# Side-chain substitutions in a minibinder against a prophage protein

Target, a prophage protein: MTIWLTQAEADALLAMEKHRVDEQRWSLPDMGGGIVVPLVSADGDEAFHIDISRGRINLAKGKIQNRARTTMVLARIDFGGPPHRNPDDEEIACPHVHLYREGYGDRWAFPISPEVFTQPTDHWQTLVDFMRFCNVTRPPEFDRGLFT

Starting minibinder, 72 residues: NELSEEETEERIFQRLKELSPNVTREEFDKILEIFKRFLKAQGMEGSLEGEKAVMDPLVIVTLAAKLRKLNQ

In silico complex, binder last:
Amino acid sequence: MTIWLTQAEADALLAMEKHRVDEQRWSLPDMGGGIVVPLVSADGDEAFHIDISRGRINLAKGKIQNRARTTMVLARIDFGGPPHRNPDDEEIACPHVHLYREGYGDRWAFPISPEVFTQPTDHWQTLVDFMRFCNVTRPPEFDRGLFT
Amino acid sequence: NELSEEETEERIFQRLKELSPNVTREEFDKILEIFKRFLKAQGMEGSLEGEKAVMDPLVIVTLAAKLRKLNQ
């Protein structure tokens, strides 16, 4: 069953306070790898995920995204990759952030705001900033390793 | 005839309060000014024009995120 969110629902889900589901430590991905980290709303009633992946060939390439209800991408930041062409044919340079827009899913991208994403070439800081952007107040524990 | 800048910003404030009920006018004015500078730098001032801005996820979600950072 495909679930469509109204814009008000999507914005509320993105702003909703989110917590780690357990005390597991997560290894951040190496080149070509990815992880899927479950989250839950503070009240326990909504399920979310943070997806983190790295490019196989380009060390700088990766993405971090937040999904609600298993399938609904609320937001994604892409870094180290090509520009994105929006539905209005404007190209948005990488890094950029995708936001859910009713009727378009995650197809709309926007320039990142430097006050929100302060060090876009530092992948760890970008993950920290993205979790704050998605209102993750009790984030999962990560082993940073060589996540650069 | 059209929604004035002040009317548009007031409606944006009310919508932000739906997501963040404790936001103050002072906080809103601060984050809106920062957001306006960002939009100007990107050539995107039109994002705050008119009634469409009130429901635009770029506007509402970004302001909510700036508010969270301001209050960290």

The site on the target comprised helical residues from Gln7 to Ala15 and from Arg132 to Cys134, the strand residues Leu99 and Phe110, and loops carrying Arg101, Asn135 and the stretch from Pro111 to Val116. The binder met this surface mainly with its fifth helix, assisted by the first three.

All structures and binding effects described here were predicted by computation, not measured. Each variant was compared with the baseline, the best design up to that point.

## Gln42→Glu

Gln42, in the binder's second helix, rested against target Pro111. The Glu variant was predicted to gain affinity and became the baseline. Glu42 kept the same contact, while binder Lys69 lost its packing against target Glu115. These contacts did not explain the gain.

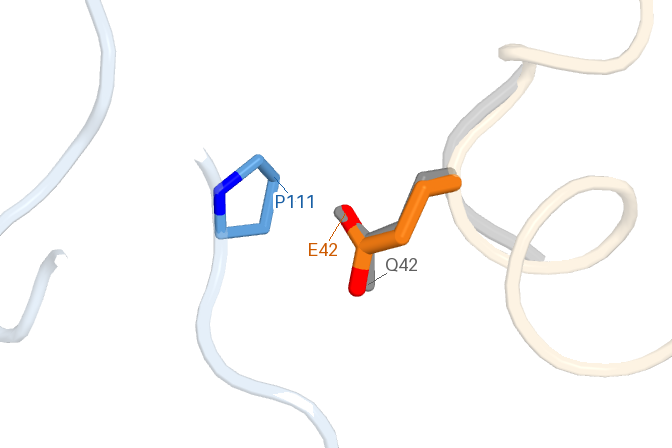
Gln42→Glu beside target Pro111, with the old side chain in gray, the new one in orange and target residues in blue. Only one of the repeated predictions is pictured each time, with dashes for its possible hydrogen bonds; some don't hold up in repeat predictions, and the text doesn't count them.

## Leu58→Phe

Leu58, early in the fifth helix, lay against target Phe110. The computed result for Phe was a gain in binding, and the substitution was kept. Phe58 still met Phe110, and binder Val61 now reached target Leu99. Pairing two aromatic rings probably covered this nonpolar patch more fully.

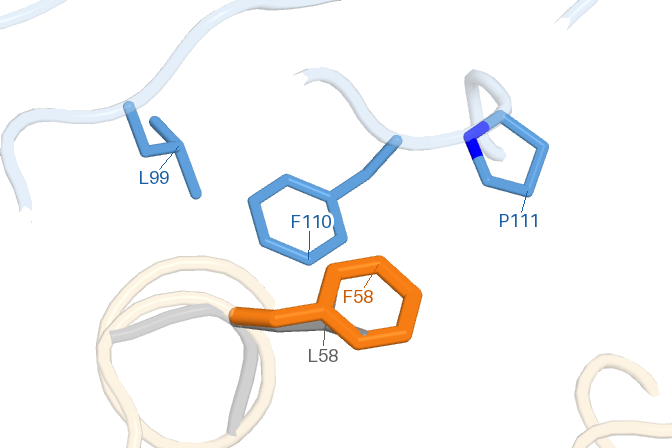
Leu58→Phe with target Leu99, Phe110 and Pro111.

## Phe58→Tyr

This substitution added a hydroxyl to the ring facing target Phe110. Predicted affinity turned out lower, and Phe58 stayed. Tyr58 touched target Leu99 and Phe110 and hydrogen-bonded to the backbone of Pro111, but binder Glu42 lost contact with that proline. The new bond may not have repaid the cost of stripping water from the hydroxyl.

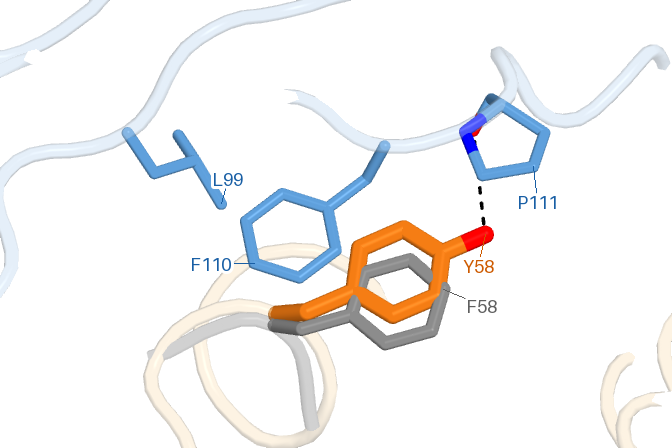
Phe58→Tyr with target Leu99, Phe110 and Pro111.

## Phe58→Pro

Proline replaced the same aromatic partner of target Phe110. The variant was predicted to lose much affinity and was discarded. Pro58 still touched target Leu99 and Phe110, but its small ring probably offered less surface, and its constrained backbone may have altered the start of the helix.

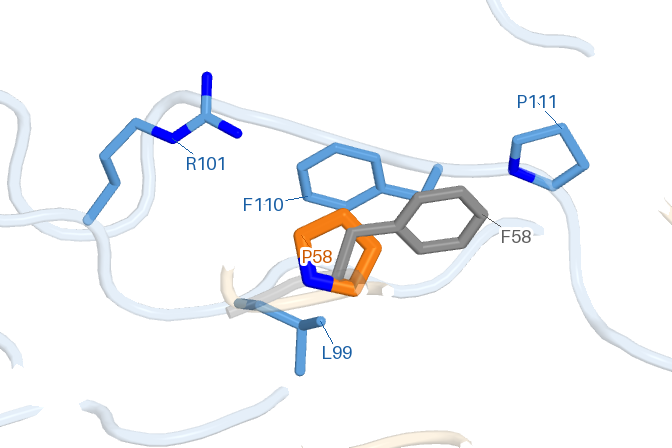
Phe58→Pro with target Leu99, Arg101, Phe110 and Pro111.

## Arg15→Glu/Pro57→Gln/Arg68→Glu

Binder Arg15 formed a salt bridge with target Asp11, and Pro57 touched target Gln7 and Arg101. Arg68 hydrogen-bonded to the backbone of target Arg132 and Phe133 and lay against Asn135. The prediction was a large loss of binding, and the baseline stood. No reliable bound arrangement emerged. Glu15 would be expected to repel Asp11, and Glu68 could not donate arginine's hydrogen bonds, but the three effects could not be separated.

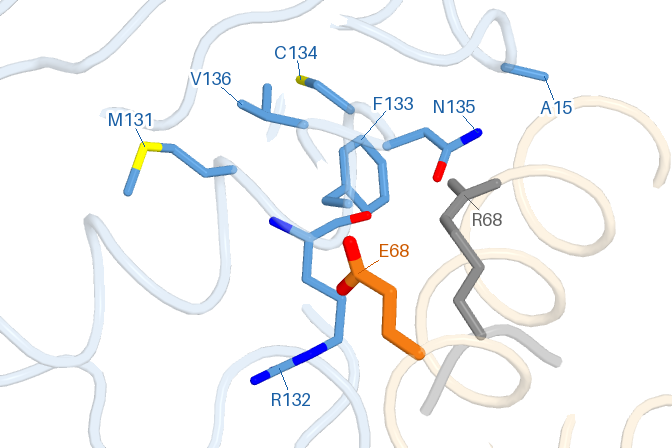
Arg68→Glu, overlaid on the earlier design's pose, near target Arg132, Phe133 and Asn135.

## Arg15→Tyr

Here the first helix's salt bridge to target Asp11 was altered alone. Predicted affinity turned out essentially unchanged, and Arg15 remained. Tyr15 packed against Asp11 and hydrogen-bonded to it, suggesting that a neutral donor could stand in for the charge pair.

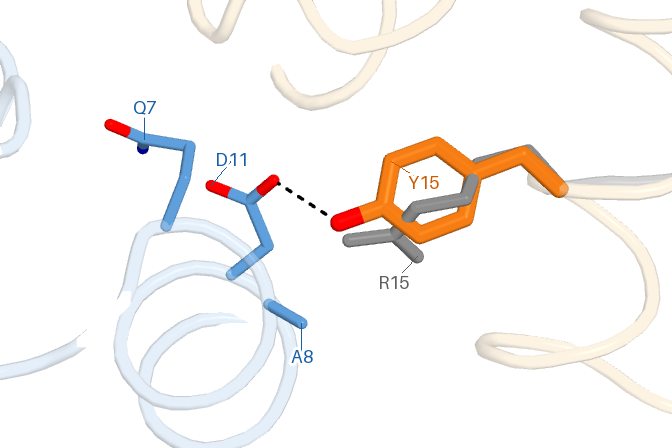
Arg15→Tyr with target Gln7, Ala8 and Asp11.

## Val61→Phe

Val61, in the fifth helix, sat among target Leu14, Leu99 and Phe133. The Phe variant was predicted to lose affinity and was set aside. The ring kept Leu14 and Phe133 and reached target Asp11 and Ala15, but gave up Leu99. Binder Leu19 also parted from target Ala12 and Ala15, and binder Pro57 from target Gln7. The added bulk seemed to pry neighboring contacts apart.

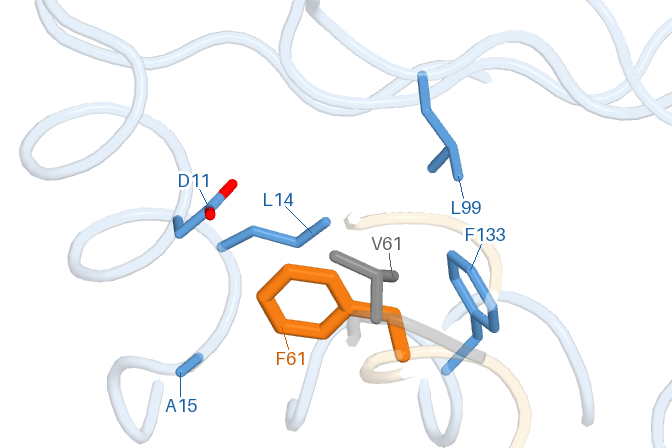
Val61→Phe with target Asp11, Leu14, Ala15, Leu99 and Phe133.

## Ala65→Ile

One helical turn further along, Ala65 touched target Val116 and Phe133. The computed result for Ile was a large loss of binding, so alanine stayed. The variant could not be placed on the target with confidence. A space suited to a methyl group probably could not accept a larger, branched side chain.

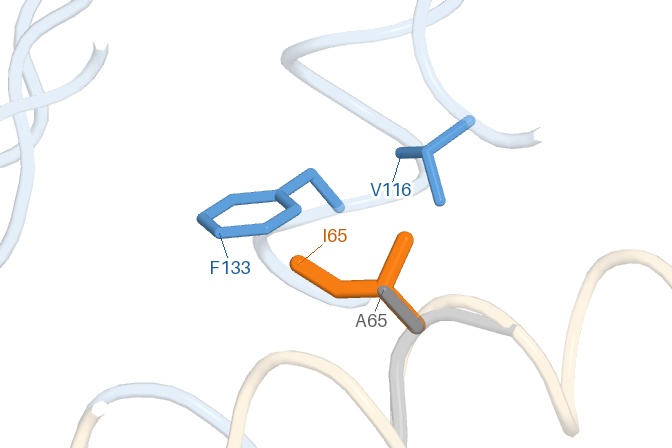
Ala65→Ile, overlaid on the earlier design's pose, with target Val116 and Phe133.

## Phe58→Asn

A small polar amide replaced the ring lying against target Phe110. Predicted affinity turned out far lower, and the variant was dropped. No dependable model of the complex was obtained, but asparagine presumably supplied too little nonpolar surface for this patch.

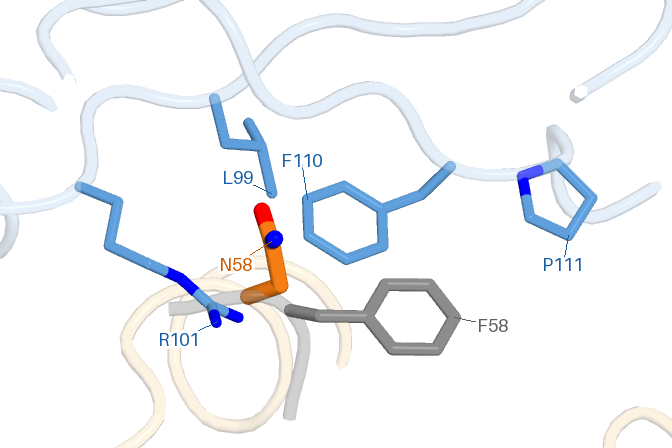
Phe58→Asn, overlaid on the earlier design's pose, with target Leu99, Arg101, Phe110 and Pro111.

## Asp56→Gln

Asp56, in the loop before the fifth helix, formed a salt bridge with target Arg101. The Gln variant was predicted to bind far more weakly and was not kept. Gln56 still hydrogen-bonded to Arg101, and binder Phe58 gained contact with target Leu99. A neutral bond apparently could not replace this charge pair, although the longer side chain may also have mattered.

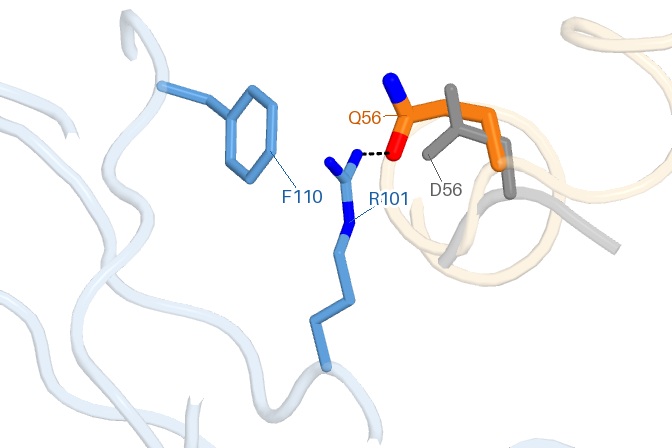
Asp56→Gln with target Arg101 and Phe110.

## Phe38→Leu

Phe38, in the second helix, lay along the target loop from Pro111 to Pro114. The prediction for Leu was no appreciable change in binding, and Phe38 remained. Leu38 touched only target Ser113, while binder Pro57 gained target Leu99 and binder Phe58 gained target Pro111. Either these contacts compensated, or the ring's broader reach contributed little.

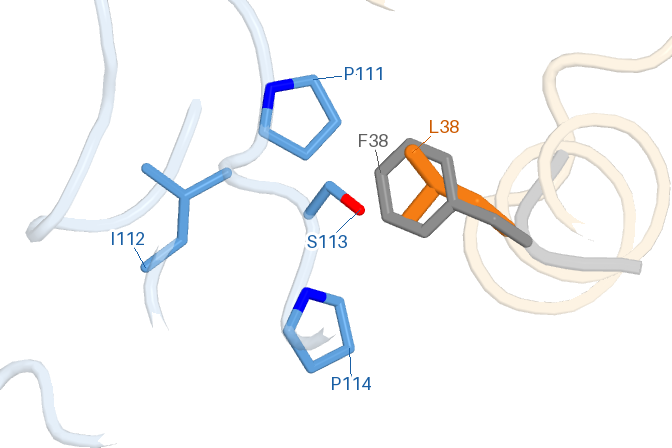
Phe38→Leu with target Pro111, Ile112, Ser113 and Pro114.

## Leu19→Lys

Leu19, in the first helix, covered target Asp11, Ala12 and Ala15. Modelled affinity with Lys turned out far lower, leaving the baseline in place. The binding geometry was uncertain. Despite the nearby aspartate, burying a charge against two alanines was probably costly.

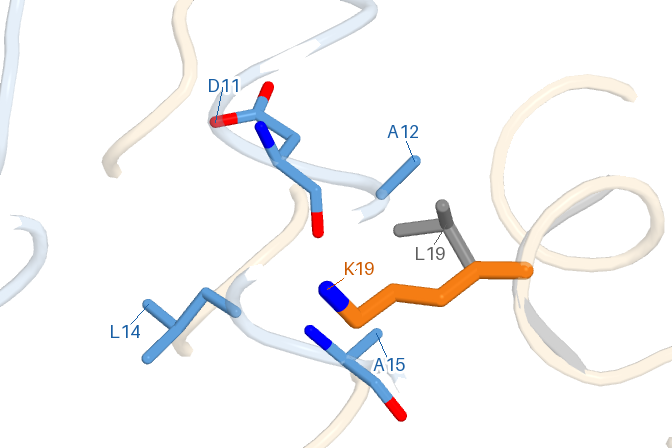
Leu19→Lys, overlaid on the earlier design's pose, with target Asp11, Ala12, Leu14 and Ala15.

## Phe38→His

Histidine replaced the ring spanning target Pro111 to Pro114. The variant was predicted to lose affinity and was discarded. His38 touched only Pro114. Because leucine had also shed contacts here without penalty, histidine's polarity was a likelier cause than its reduced reach.

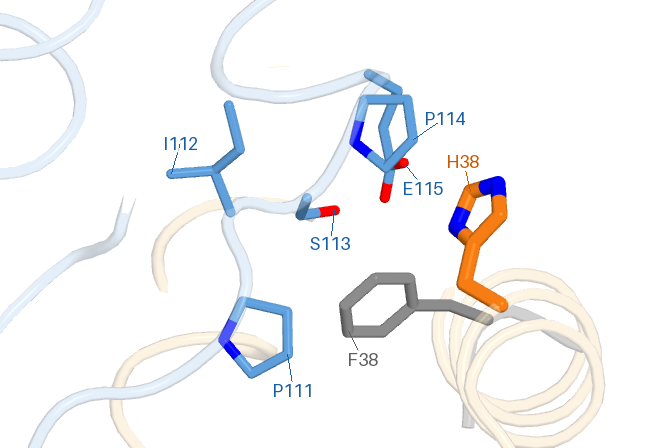
Phe38→His with target residues Pro111 through Glu115.

## Glu42→His

Binder Glu42 rested against target Pro111. The computed result for His was little change in binding, and Glu42 stayed. His42 made the same contact, which suggested that the earlier gain at this position had not required a negative charge.

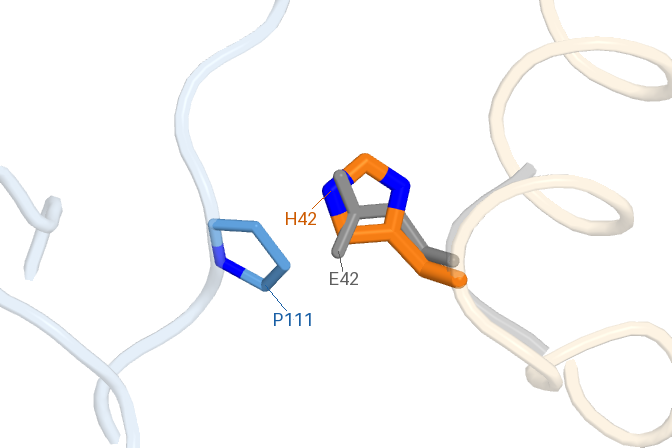
Glu42→His with target Pro111.

## Ile31→Val/Met55→Asn/Lys66→Met

Ile31, in the second helix, had no lasting contact with the target, and Met55, in the fourth, only grazed target Gln7 and Ala8. Lys66, in the fifth, hydrogen-bonded to target Ser113 and formed a salt bridge with Glu115. Predicted affinity turned out higher, and all three substitutions entered the baseline.

Val31 still made no regular contact, Asn55 brushed Gln7, and Met66 exchanged the polar bonds for packing against target Val116. Binder Lys69 gained packing against target Arg132, while binder Phe38 lost target Pro114. Removing a charge beside Val116 may have helped, but no single substitution could be credited.

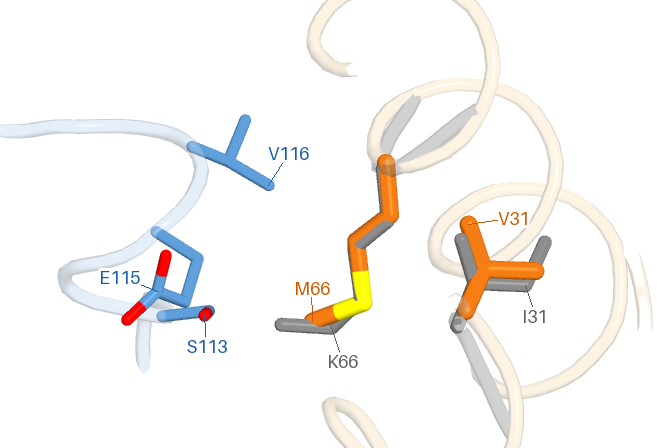
Lys66→Met and Ile31→Val with target Ser113, Glu115 and Val116.

## Phe38→Ala/Pro57→Val/Ala65→Glu

Binder Phe38 touched target Pro111, Ile112 and Ser113, Pro57 met target Gln7, and Ala65 faced target Val116 and Phe133. The variant was predicted to lose much affinity and was rejected. It gave no trustworthy complex. Crowding a charge into position 65 was a plausible cause, though the lost ring or proline could also have contributed.

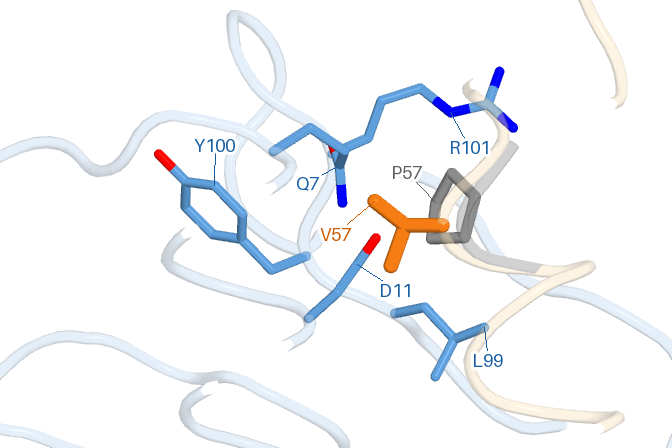
Pro57→Val, overlaid on the earlier design's pose, near target Gln7, Asp11, Leu99 and Arg101.

## Arg15→Tyr revisited

Tyrosine again replaced the arginine paired with target Asp11, now in the updated baseline. The prediction was about the same binding, and Arg15 was retained. Tyr15 again hydrogen-bonded to and packed against Asp11, while binder Phe38 and Pro57 regained target Pro114 and Arg101, respectively. The two ways of engaging Asp11 thus appeared comparable in both backgrounds.

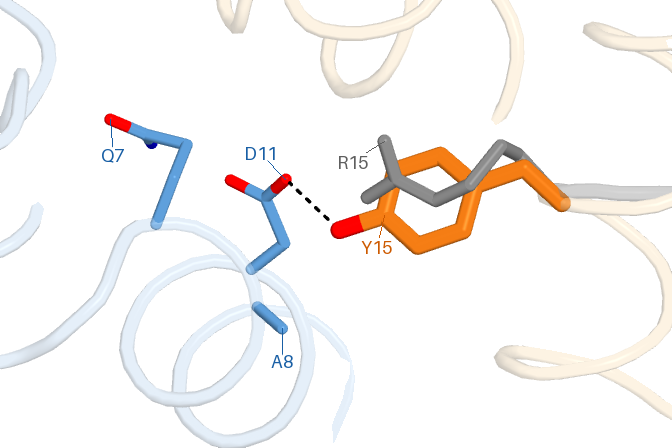
Arg15→Tyr beside target Gln7, Ala8 and Asp11.

## Met66→Gln

Binder Met66 lay against target Val116. Predicted affinity with Gln turned out essentially unchanged, and Met66 stayed. Gln66 hydrogen-bonded to target Ser113 instead, and binder Phe38 regained target Pro114. The position seemed to accept either packing or hydrogen bonding, so methionine's contact with Val116 was probably dispensable.

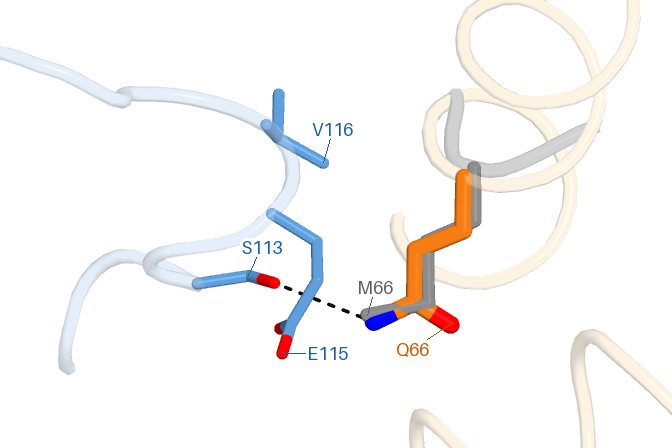
Met66→Gln with target Ser113, Glu115 and Val116.

## The resulting design

The best design carried Ile31→Val/Gln42→Glu/Met55→Asn/Leu58→Phe/Lys66→Met. It was predicted to bind far better than the starting minibinder, and its interface was modelled with confidence.

Final sequence: NELSEEETEERIFQRLKELSPNVTREEFDKVLEIFKRFLKAEGMEGSLEGEKAVNDPFVIVTLAAMLRKLNQ

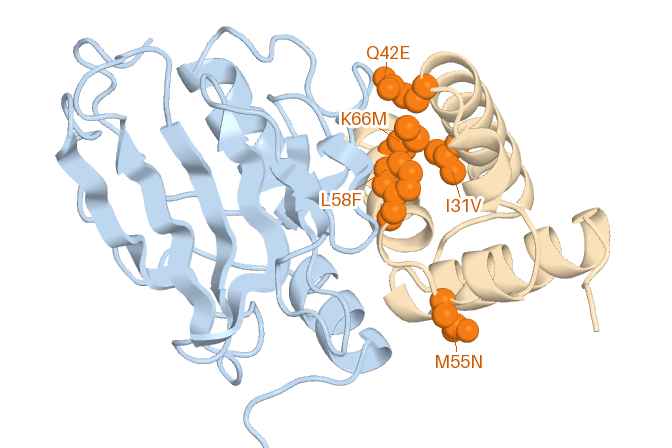
The final complex, with the target in pale blue, the binder in pale orange and side chains that differ from the start as orange spheres.

## What the target asked of a binder

The predictions favored a closely fitted nonpolar face on the binder's fifth helix: Phe58 against target Phe110, a compact Val61 among target Leu14, Leu99 and Phe133, and a small Ala65 against target Val116 and Phe133. On the flanks they favored leucine at binder position 19 and a hydrophobic residue, Phe or Leu, at 38.

Among polar contacts, they favored Asp56 opposite target Arg101 and a hydrogen-bond donor, Arg or Tyr, at position 15 opposite target Asp11. Binder Arg68 kept its bonds to the target backbone, although it was never varied alone. Position 42 accepted Glu or His, and 66 accepted Met or Gln.

The predictions disfavored added bulk at binder positions 61 and 65, lysine at 19, histidine at 38, glutamine at 56, and Tyr, Asn or Pro at 58. Matching size and polarity to each patch appeared to matter more than simply adding contacts.